Interviewer: This site on a Neisseriaceae phage tail assembly protein mixes charged side chains, hydrophobic patches and exposed backbone. How can a nanobody cover the greasy parts while giving the polar groups partners to replace water?

The target sequence is: MAKLKFQPNPTFKLLVSVPIAGQLEDEEVTFTVKYLTRKQLGEMVEKADESLYDYLCRSLKYLVVGWDLDVEFNEQNLDILLDNYPQIPERFKDKYLKEYLGNAEKN

The starting nanobody is: QVQLQESGGGLVQPGGSLRLSCSASGSDLSDYDTGWYRQALGKQRELVANIYTSGNTNYIDSVKGRFTISRDNAKNMVYLQMNSLKPEDTAVYFCNAEDPKGSRSGSADQYWGQGTQVTVSS

A model of the two together, with the target as the first chain:
């Protein structure tokens, strides 16, 4: 029977929807992401001369350790993905925090 | 529901090789994303390598080119071939299985083995 684990799983799946120009339905990418402790999350702050977009990309790159795409996961391909779909960093951050704080639908 | 058992750990010299095996019972590993994690003394458990249900593989940078994850669906086994081992690879290695949809499947559990010790020392 399930009970609270004292140590959370080190990673979890994060599903991020991506709007596609000219298409009604979003596409979805599944990232494997690190579970950060509250202390670790609090250490992720914007640098003084960093744009919000650059911060969101840097944050994403720190958290993501894998994906379900048909191309090799590496930093070069991650940079290409983020350049191709600039909507991802903000959606990723919003989705990460939502999953981290919990989806309240299940009692 | 899924029970995992690792084997193949041990003591090895730097530059040496080990092959870790993970056997599963209770479900077919072909239905899960599977992988290897490691935990060094005093550190958090970290991902090492994944193999997705699609067959695509993923590695952290520090092991790329040295480690190879593979799956044998007929034997219900996942392997980690570890070559060119370094002292910093010393850790307990854990096999992991997770539903590819994560919590959206209605089963949010990840399944873990008990771990196998790998020690790389001169």
């Amino acid at each position: 029977m399930a009970k609270l684990k004292f140590q959370p799983n080190p990673t979890f799946k994060l599903l991020v929807s991506v709007p596609i120009a000219g298409q009604l339905e979003d596409e979805e990418v599944t990232f494997t992401v690190k579970y950060l402790t509250r202390k670790q999350l609090g250490e992720m702050v914007e640098k003084a001369d960093e744009s919000l977009y650059d911060y969101l990309c840097r944050s994403l790159k720190y958290l993501v350790v894998g994906w379900d795409l048909d191309v090799e996961f590496n930093e070069q391909n991650l940079d290409i993905l983020l350049d191709n779909y600039p909507q991802i960093p903000e959606r990723f951050k919003d989705k990460y925090l939502k999953e981290y704080l919990g989806n309240a639908e299940k009692n | 529901q899924v029970q995992l058992q690792e084997s193949g750990g041990g003591l090895v010299q730097p530059g040496g090789s080990l092959r870790l095996s993970c056997s599963a019972s209770g479900s077919d590993l072909s239905d899960y994303d599977t992988g290897w994690y490691r935990q060094a003394l005093g550190k958090q458990r970290e991902l090492v390598a994944n193999i997705y249900t699609s067959g695509n593989t993923n590695y952290i940078d520090s092991v790329k080119g040295r480690f190879t994850i593979s799956r044998d669906n007929a034997k219900n086994m996942v392997y980690l071939q570890m070559n060119s081992l370094k002292p910093e690879d010393t850790a307990v290695y854990f096999c992991n299985a997770e539903d590819p949809k994560g919590s959206r499947s209605g089963s949010a559990d990840q399944y873990w083995g008990q771990g196998t010790q790998v020690t790389v020392s001169s």

Designer: All structures and binding outcomes here come from computation, not measurement. Numbering is sequential along each chain, with no antibody scheme. Each variant builds on the running best, initially the starting nanobody.

Interviewer: In the binder's CDR3, Q110 rests against target N9 and hydrogen-bonds to the T11 backbone. What does Q110H do?

Designer: The predicted effect is negative. Histidine keeps both interactions, and contacts elsewhere are both gained and lost, so the cause is unclear.

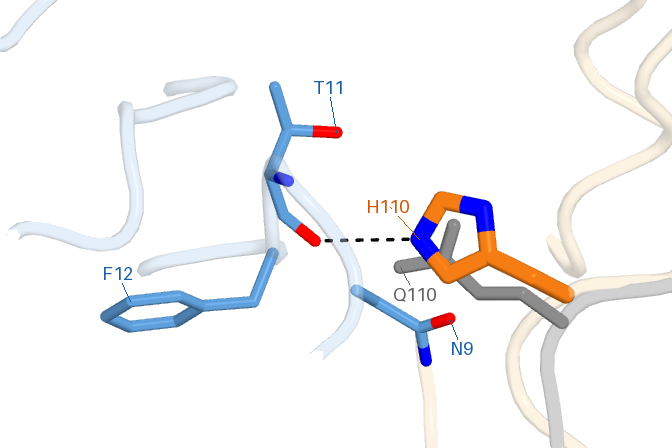
Q110H beside target N9, T11 and F12, with the old side chain gray, the new one orange and target residues blue. Here and below, any dashes link polar atoms that lie close in one sampled model; a bond that most other predictions lack is treated as absent in the text.

Interviewer: Binder R104 lies against target L15. What about R104H?

Designer: The calculation has no real preference, so arginine stays. Histidine only grazes L15, suggesting that this packing contributes little.

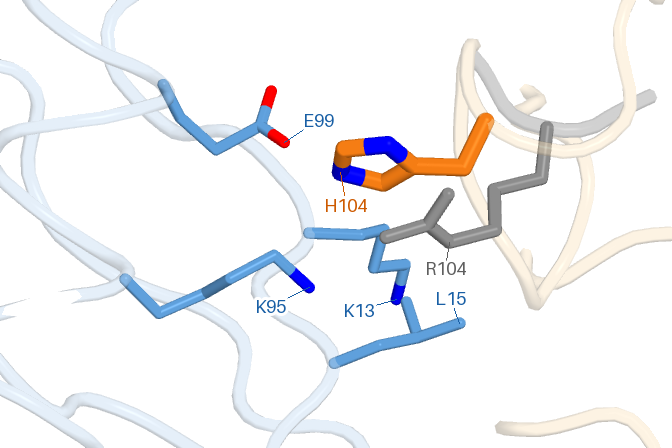
R104H with target K13, L15, K95 and E99.

Interviewer: P100, also in CDR3, hardly reaches target K13 and T30. And P100F?

Designer: It is favored by the calculation and becomes the running best. Phenylalanine covers target K13, L15 and T30, while binder E98 gains a salt bridge to K13. The ring probably fills space over these strands that proline leaves open.

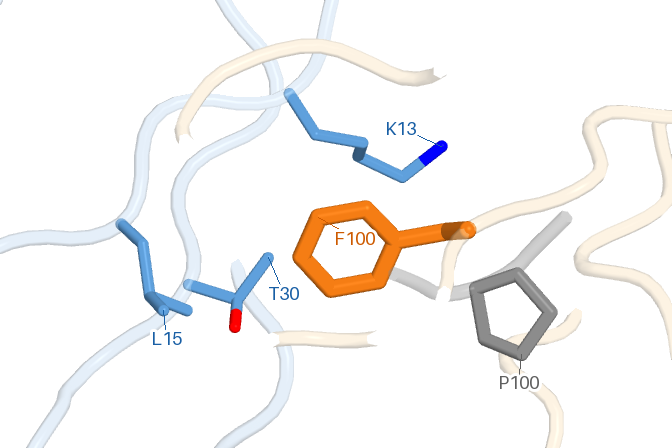
P100F with target K13, L15 and T30.

Interviewer: Take Y52L, E98A and F100P together. In CDR2, Y52 contacts target K13, W67 and D68, hydrogen-bonding to T32 and the W67 backbone. Binder E98 and F100 make the contacts you just described.

Designer: This variant is less likely to bind, by the model. The pose shifts, leucine keeps only D68, alanine loses the salt bridge, and proline just brushes K13. Uncovering that lysine may be the cost, but no single change can be blamed.

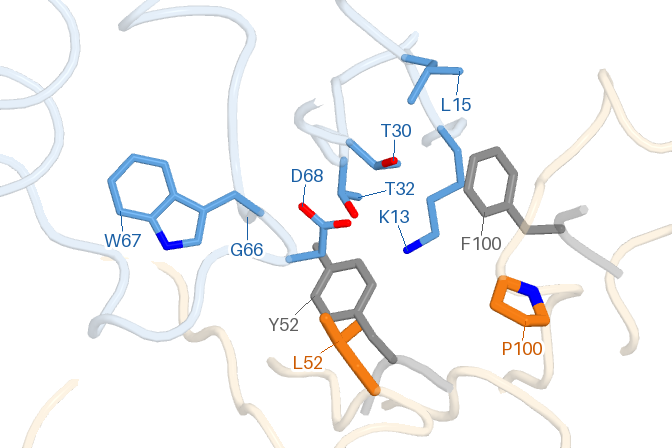
Y52L and F100P with target K13, L15, T30, T32, W67 and D68.

Interviewer: Binder G102 skims target L15. How does G102N fare?

Designer: It is disfavored by the calculation. Asparagine finds no lasting partner, and binder F100 loses L15. The loop may be better off with a very small residue here.

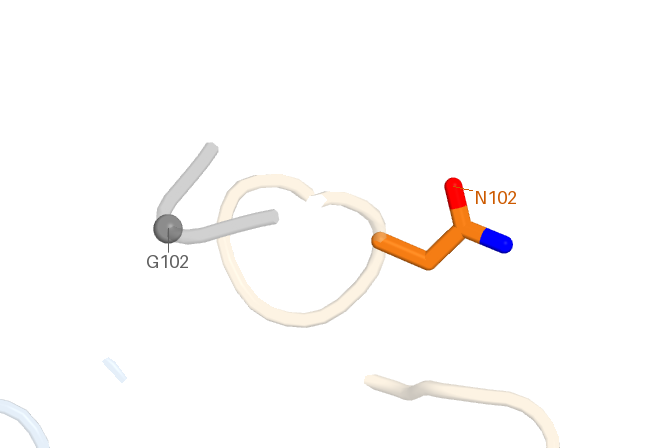
G102N, with the old binder laid onto the new pose and no target residue close enough to draw.

Interviewer: E98D shortens the CDR3 acid that pairs with target K13. What follows?

Designer: The predicted effect is positive, and D98 joins F100 in the running best. The salt bridge persists. Binder N50 gains a hydrogen bond to target T32, and binder N58 to the target's W67 backbone, though F100 leaves L15. A shorter acid may let CDR2 settle closer.

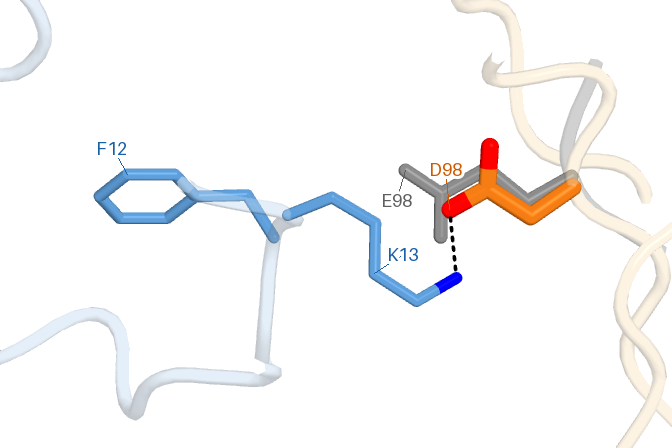
E98D beside target F12 and K13.

Interviewer: In CDR2, N56 now hydrogen-bonds to target D68 and the L69 backbone. What happens with N56V?

Designer: Predicted binding is about the same, so the running best stands. Valine leans on D68 and L69, and binder S54 loses its hydrogen bond to D68. Packing seems to offset the lost polar contacts.

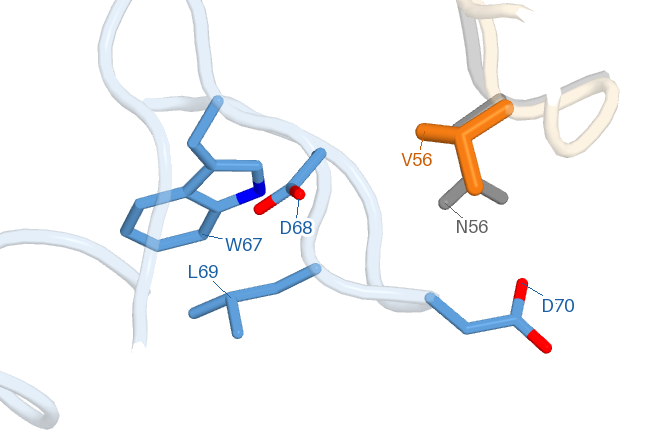
N56V with target W67, D68, L69 and D70.

Interviewer: And Y52L alone, replacing the tyrosine that reaches target K13, T32, W67 and D68?

Designer: The predicted effect is neutral, and the change is not adopted. Leucine touches only D68, while binder S105 picks up target E99. Tyrosine's contacts apparently are dispensable or compensated elsewhere.

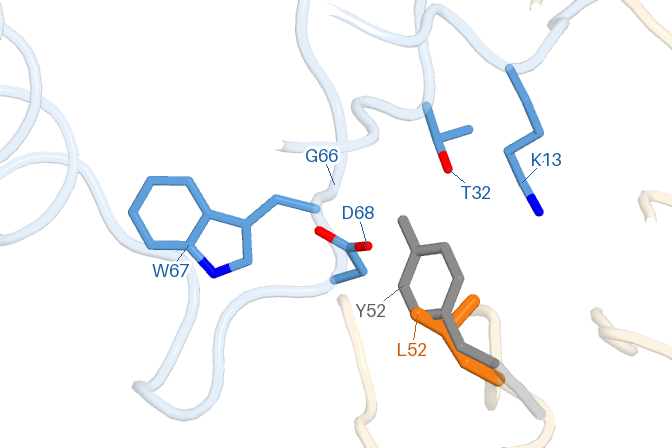
Y52L with target K13, T32, G66, W67 and D68.

Interviewer: Binder S107 has no stable partner on the target. Does S107Q matter?

Designer: The model finds it about as likely to bind, so serine remains. Glutamine finds no partner either, and presumably faces solvent.

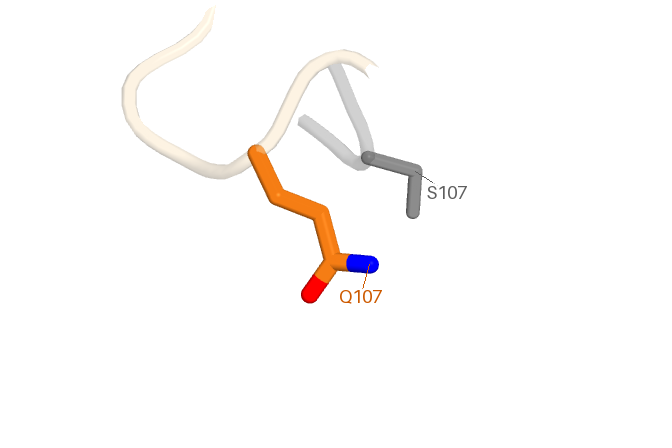
S107Q, with the old binder laid onto the new pose and no target residue near enough to show.

Interviewer: Suppose Y52L comes with G102S and A108G. The tyrosine spans target K13, T32, W67 and D68, the glycine grazes L15, and the alanine holds nothing.

Designer: The combination is neither favored nor disfavored, leaving the running best unchanged. Leucine meets D68, neither new CDR3 residue engages the target, and binder F100 regains L15. Serine seems small enough for position 102, at least in this company.

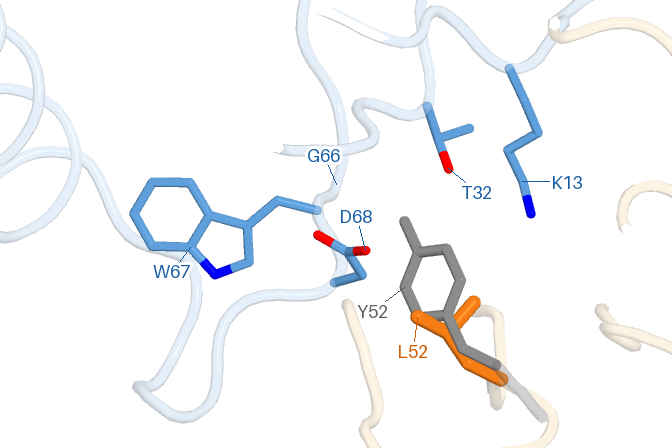
Y52L from this combination, with target K13, T32, W67 and D68.

Interviewer: Back to binder N56, with its bonds to target D68 and L69. What of N56H?

Designer: The predicted effect is strongly negative. Histidine loses those bonds and lies against target D70, while binder N50 and S54 lose hydrogen bonds too. A rigid ring may fit this target loop poorly, unsettling CDR2.

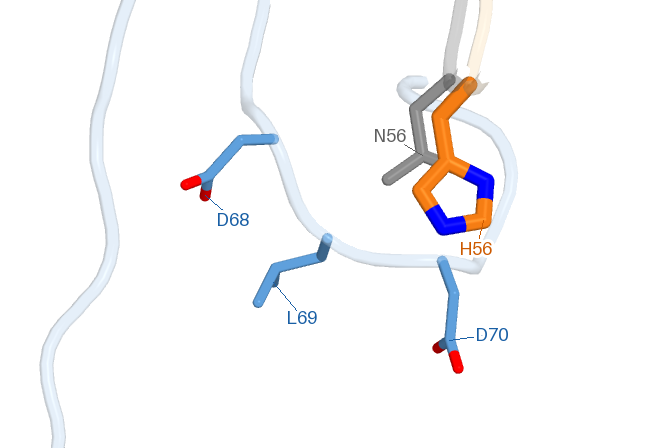
N56H beside target D68, L69 and D70.

Interviewer: And N56F, replacing that same hydrogen-bonding asparagine?

Designer: It is far less likely to bind, by the model, which cannot place the binder reliably. There are no contacts to interpret, but the result fits the idea that rings are unwelcome here.

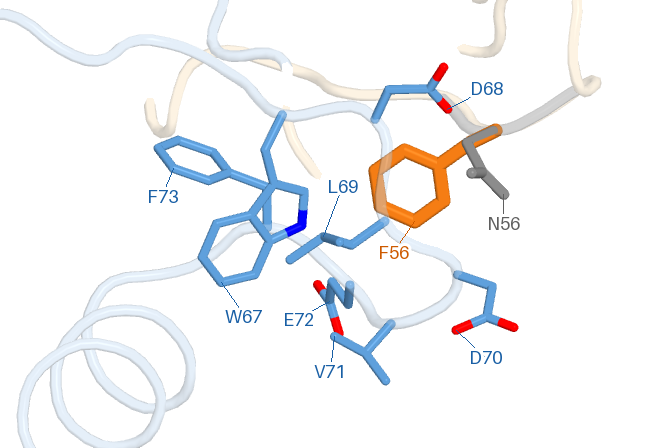
N56F laid onto the earlier design's pose, with target W67 through F73.

Interviewer: Nearby in CDR2, N58 sits against target G66 and hydrogen-bonds to the W67 backbone. What does N58Y give?

Designer: The calculation strongly disfavors it. Tyrosine reaches target V65 and F73 instead, the pose moves, and the hydrogen bonds to target T32 disappear. The small amide probably keeps CDR2 aligned in a way that the new hydrophobic contact cannot.

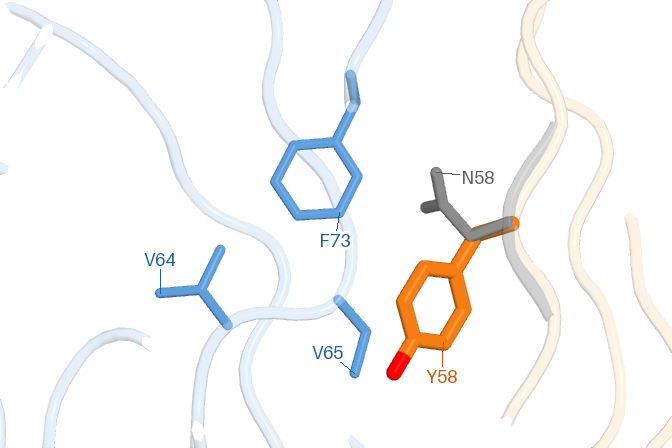
N58Y with target V64, V65 and F73, the old binder laid onto the new pose.

Interviewer: Consider Y52L, N56V and F100Y. On the target, the old tyrosine touches K13, T32, W67 and D68, the asparagine D68 and L69, and the phenylalanine K13 and T30.

Designer: This variant is more likely to bind, by the model, and all three changes enter the running best. Leucine and valine both rest on D68. Y100 keeps the ring's packing and adds a hydrogen bond to T30. Binder S105 now meets target L14 and E99 and bonds to the L15 backbone. The added hydroxyl is a plausible contributor, but F100Y never appears alone, so the credit belongs to the combination.

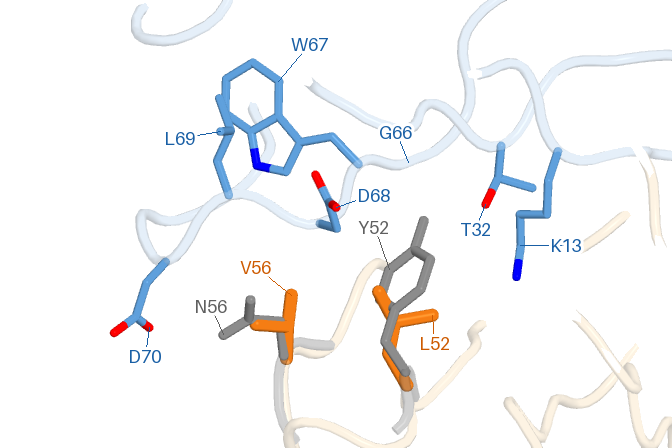
Y52L and N56V with target K13, T32 and G66 through D70.

Interviewer: In CDR3, S103 makes only glancing contact with target L15. What about S103F?

Designer: Its predicted effect is large and negative, and no dependable pose emerges. The loop may lack room for the ring, though no contacts are available to confirm that.

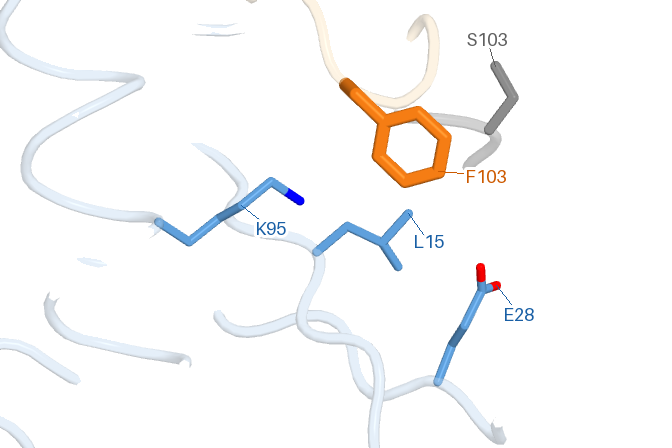
S103F laid onto the earlier design's pose, with target L15, E28 and K95.

Interviewer: Binder L52 and V56 touch target D68, and binder Y59 brushes target F73. How do L52K, V56Y and Y59F fare together?

Designer: They are heavily disfavored by the calculation, again without a trustworthy pose. A ring at 56 is suspect, given histidine and phenylalanine there, but this variant cannot separate the changes.

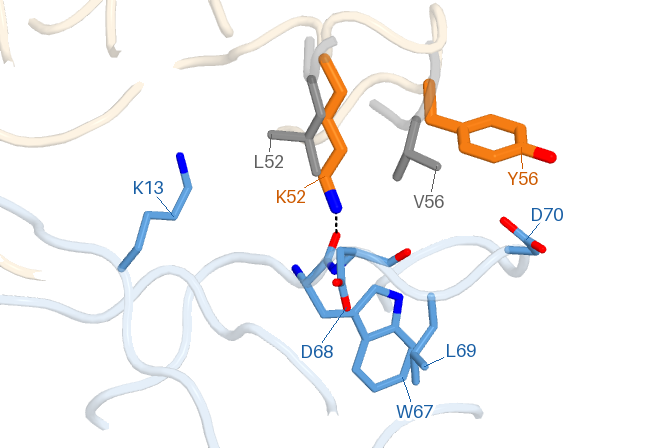
V56Y and L52K with target K13 and W67 through D70.

Interviewer: V56I enlarges the valine resting on target D68. What is the result?

Designer: Predicted binding hardly moves, so valine stays. Isoleucine extends across target D68, L69 and D70. A branched aliphatic side chain seems to fit, but the extra contact brings no evident gain.

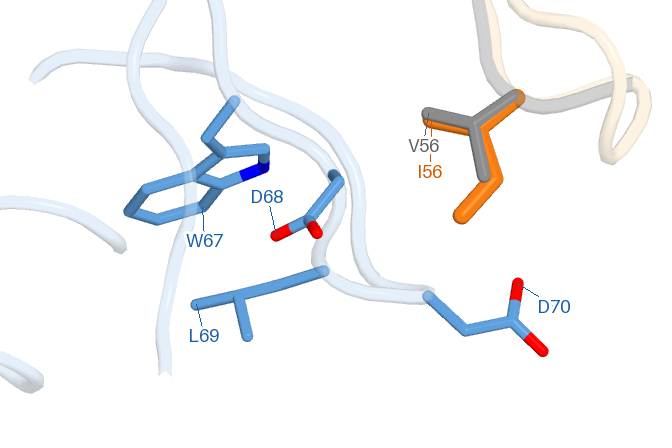
V56I with target W67, D68, L69 and D70.

Interviewer: What about L52F, S103P and S105N? Binder L52 touches target D68, S103 skims target L15, and S105 engages target L14, E99 and the L15 backbone.

Designer: That variant is much less likely to bind, by the model. Phenylalanine contacts target K13, W67 and D68, and proline meets L15, but asparagine gives up serine's contacts and merely grazes target N107. Binder N50, Y100 and G106 also lose hydrogen bonds. The added packing probably cannot repay those losses, though each change's share is unknown.

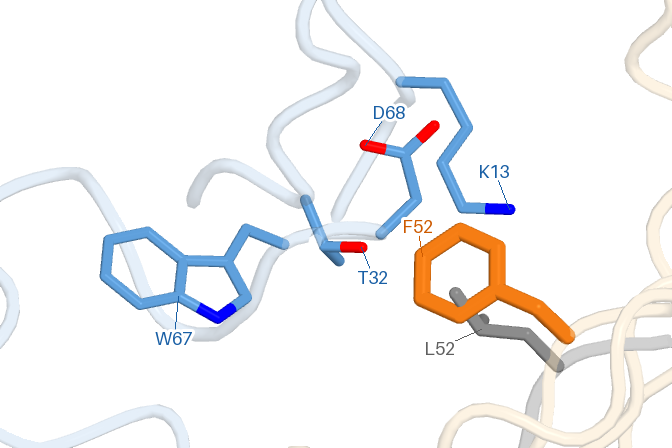
L52F with target K13, T32, W67 and D68.

Interviewer: Which design comes out best overall?

Designer: The one carrying Y52L, N56V, E98D and P100Y relative to the start. The calculation strongly favors it over the starting nanobody, and its interface is predicted with confidence.

Its sequence is: QVQLQESGGGLVQPGGSLRLSCSASGSDLSDYDTGWYRQALGKQRELVANILTSGVTNYIDSVKGRFTISRDNAKNMVYLQMNSLKPEDTAVYFCNADDYKGSRSGSADQYWGQGTQVTVSS

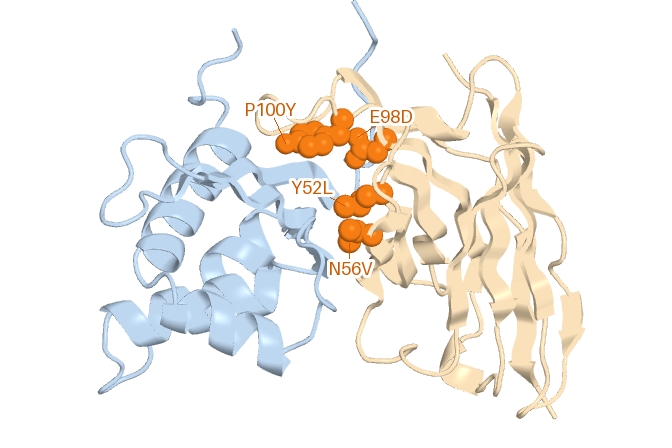
The final complex, with the target pale blue, the binder pale orange and side chains that differ from the start as orange spheres.

Interviewer: So what does this target want from a binder?

Designer: The predictions favor surrounding target K13 with acids, binder D33 and a short D98, and with an aromatic ring at 100, where tyrosine can also bond to target T30. They favor keeping partners for the target's backbone: binder N58 for W67, S105 for L15, G106 for K13 and Q110 for T11. Framework Y37, R45 and W112 cover target P10, though no variant probes them.

Beside target D68, binder position 52 accepts leucine or tyrosine, and 56 accepts asparagine, valine or isoleucine. The predictions argue against rings at 56, tyrosine at 58, asparagine at 102, phenylalanine at 103 and histidine at 110. Extra bulk seems to pay only where it leaves the surrounding hydrogen bonds intact.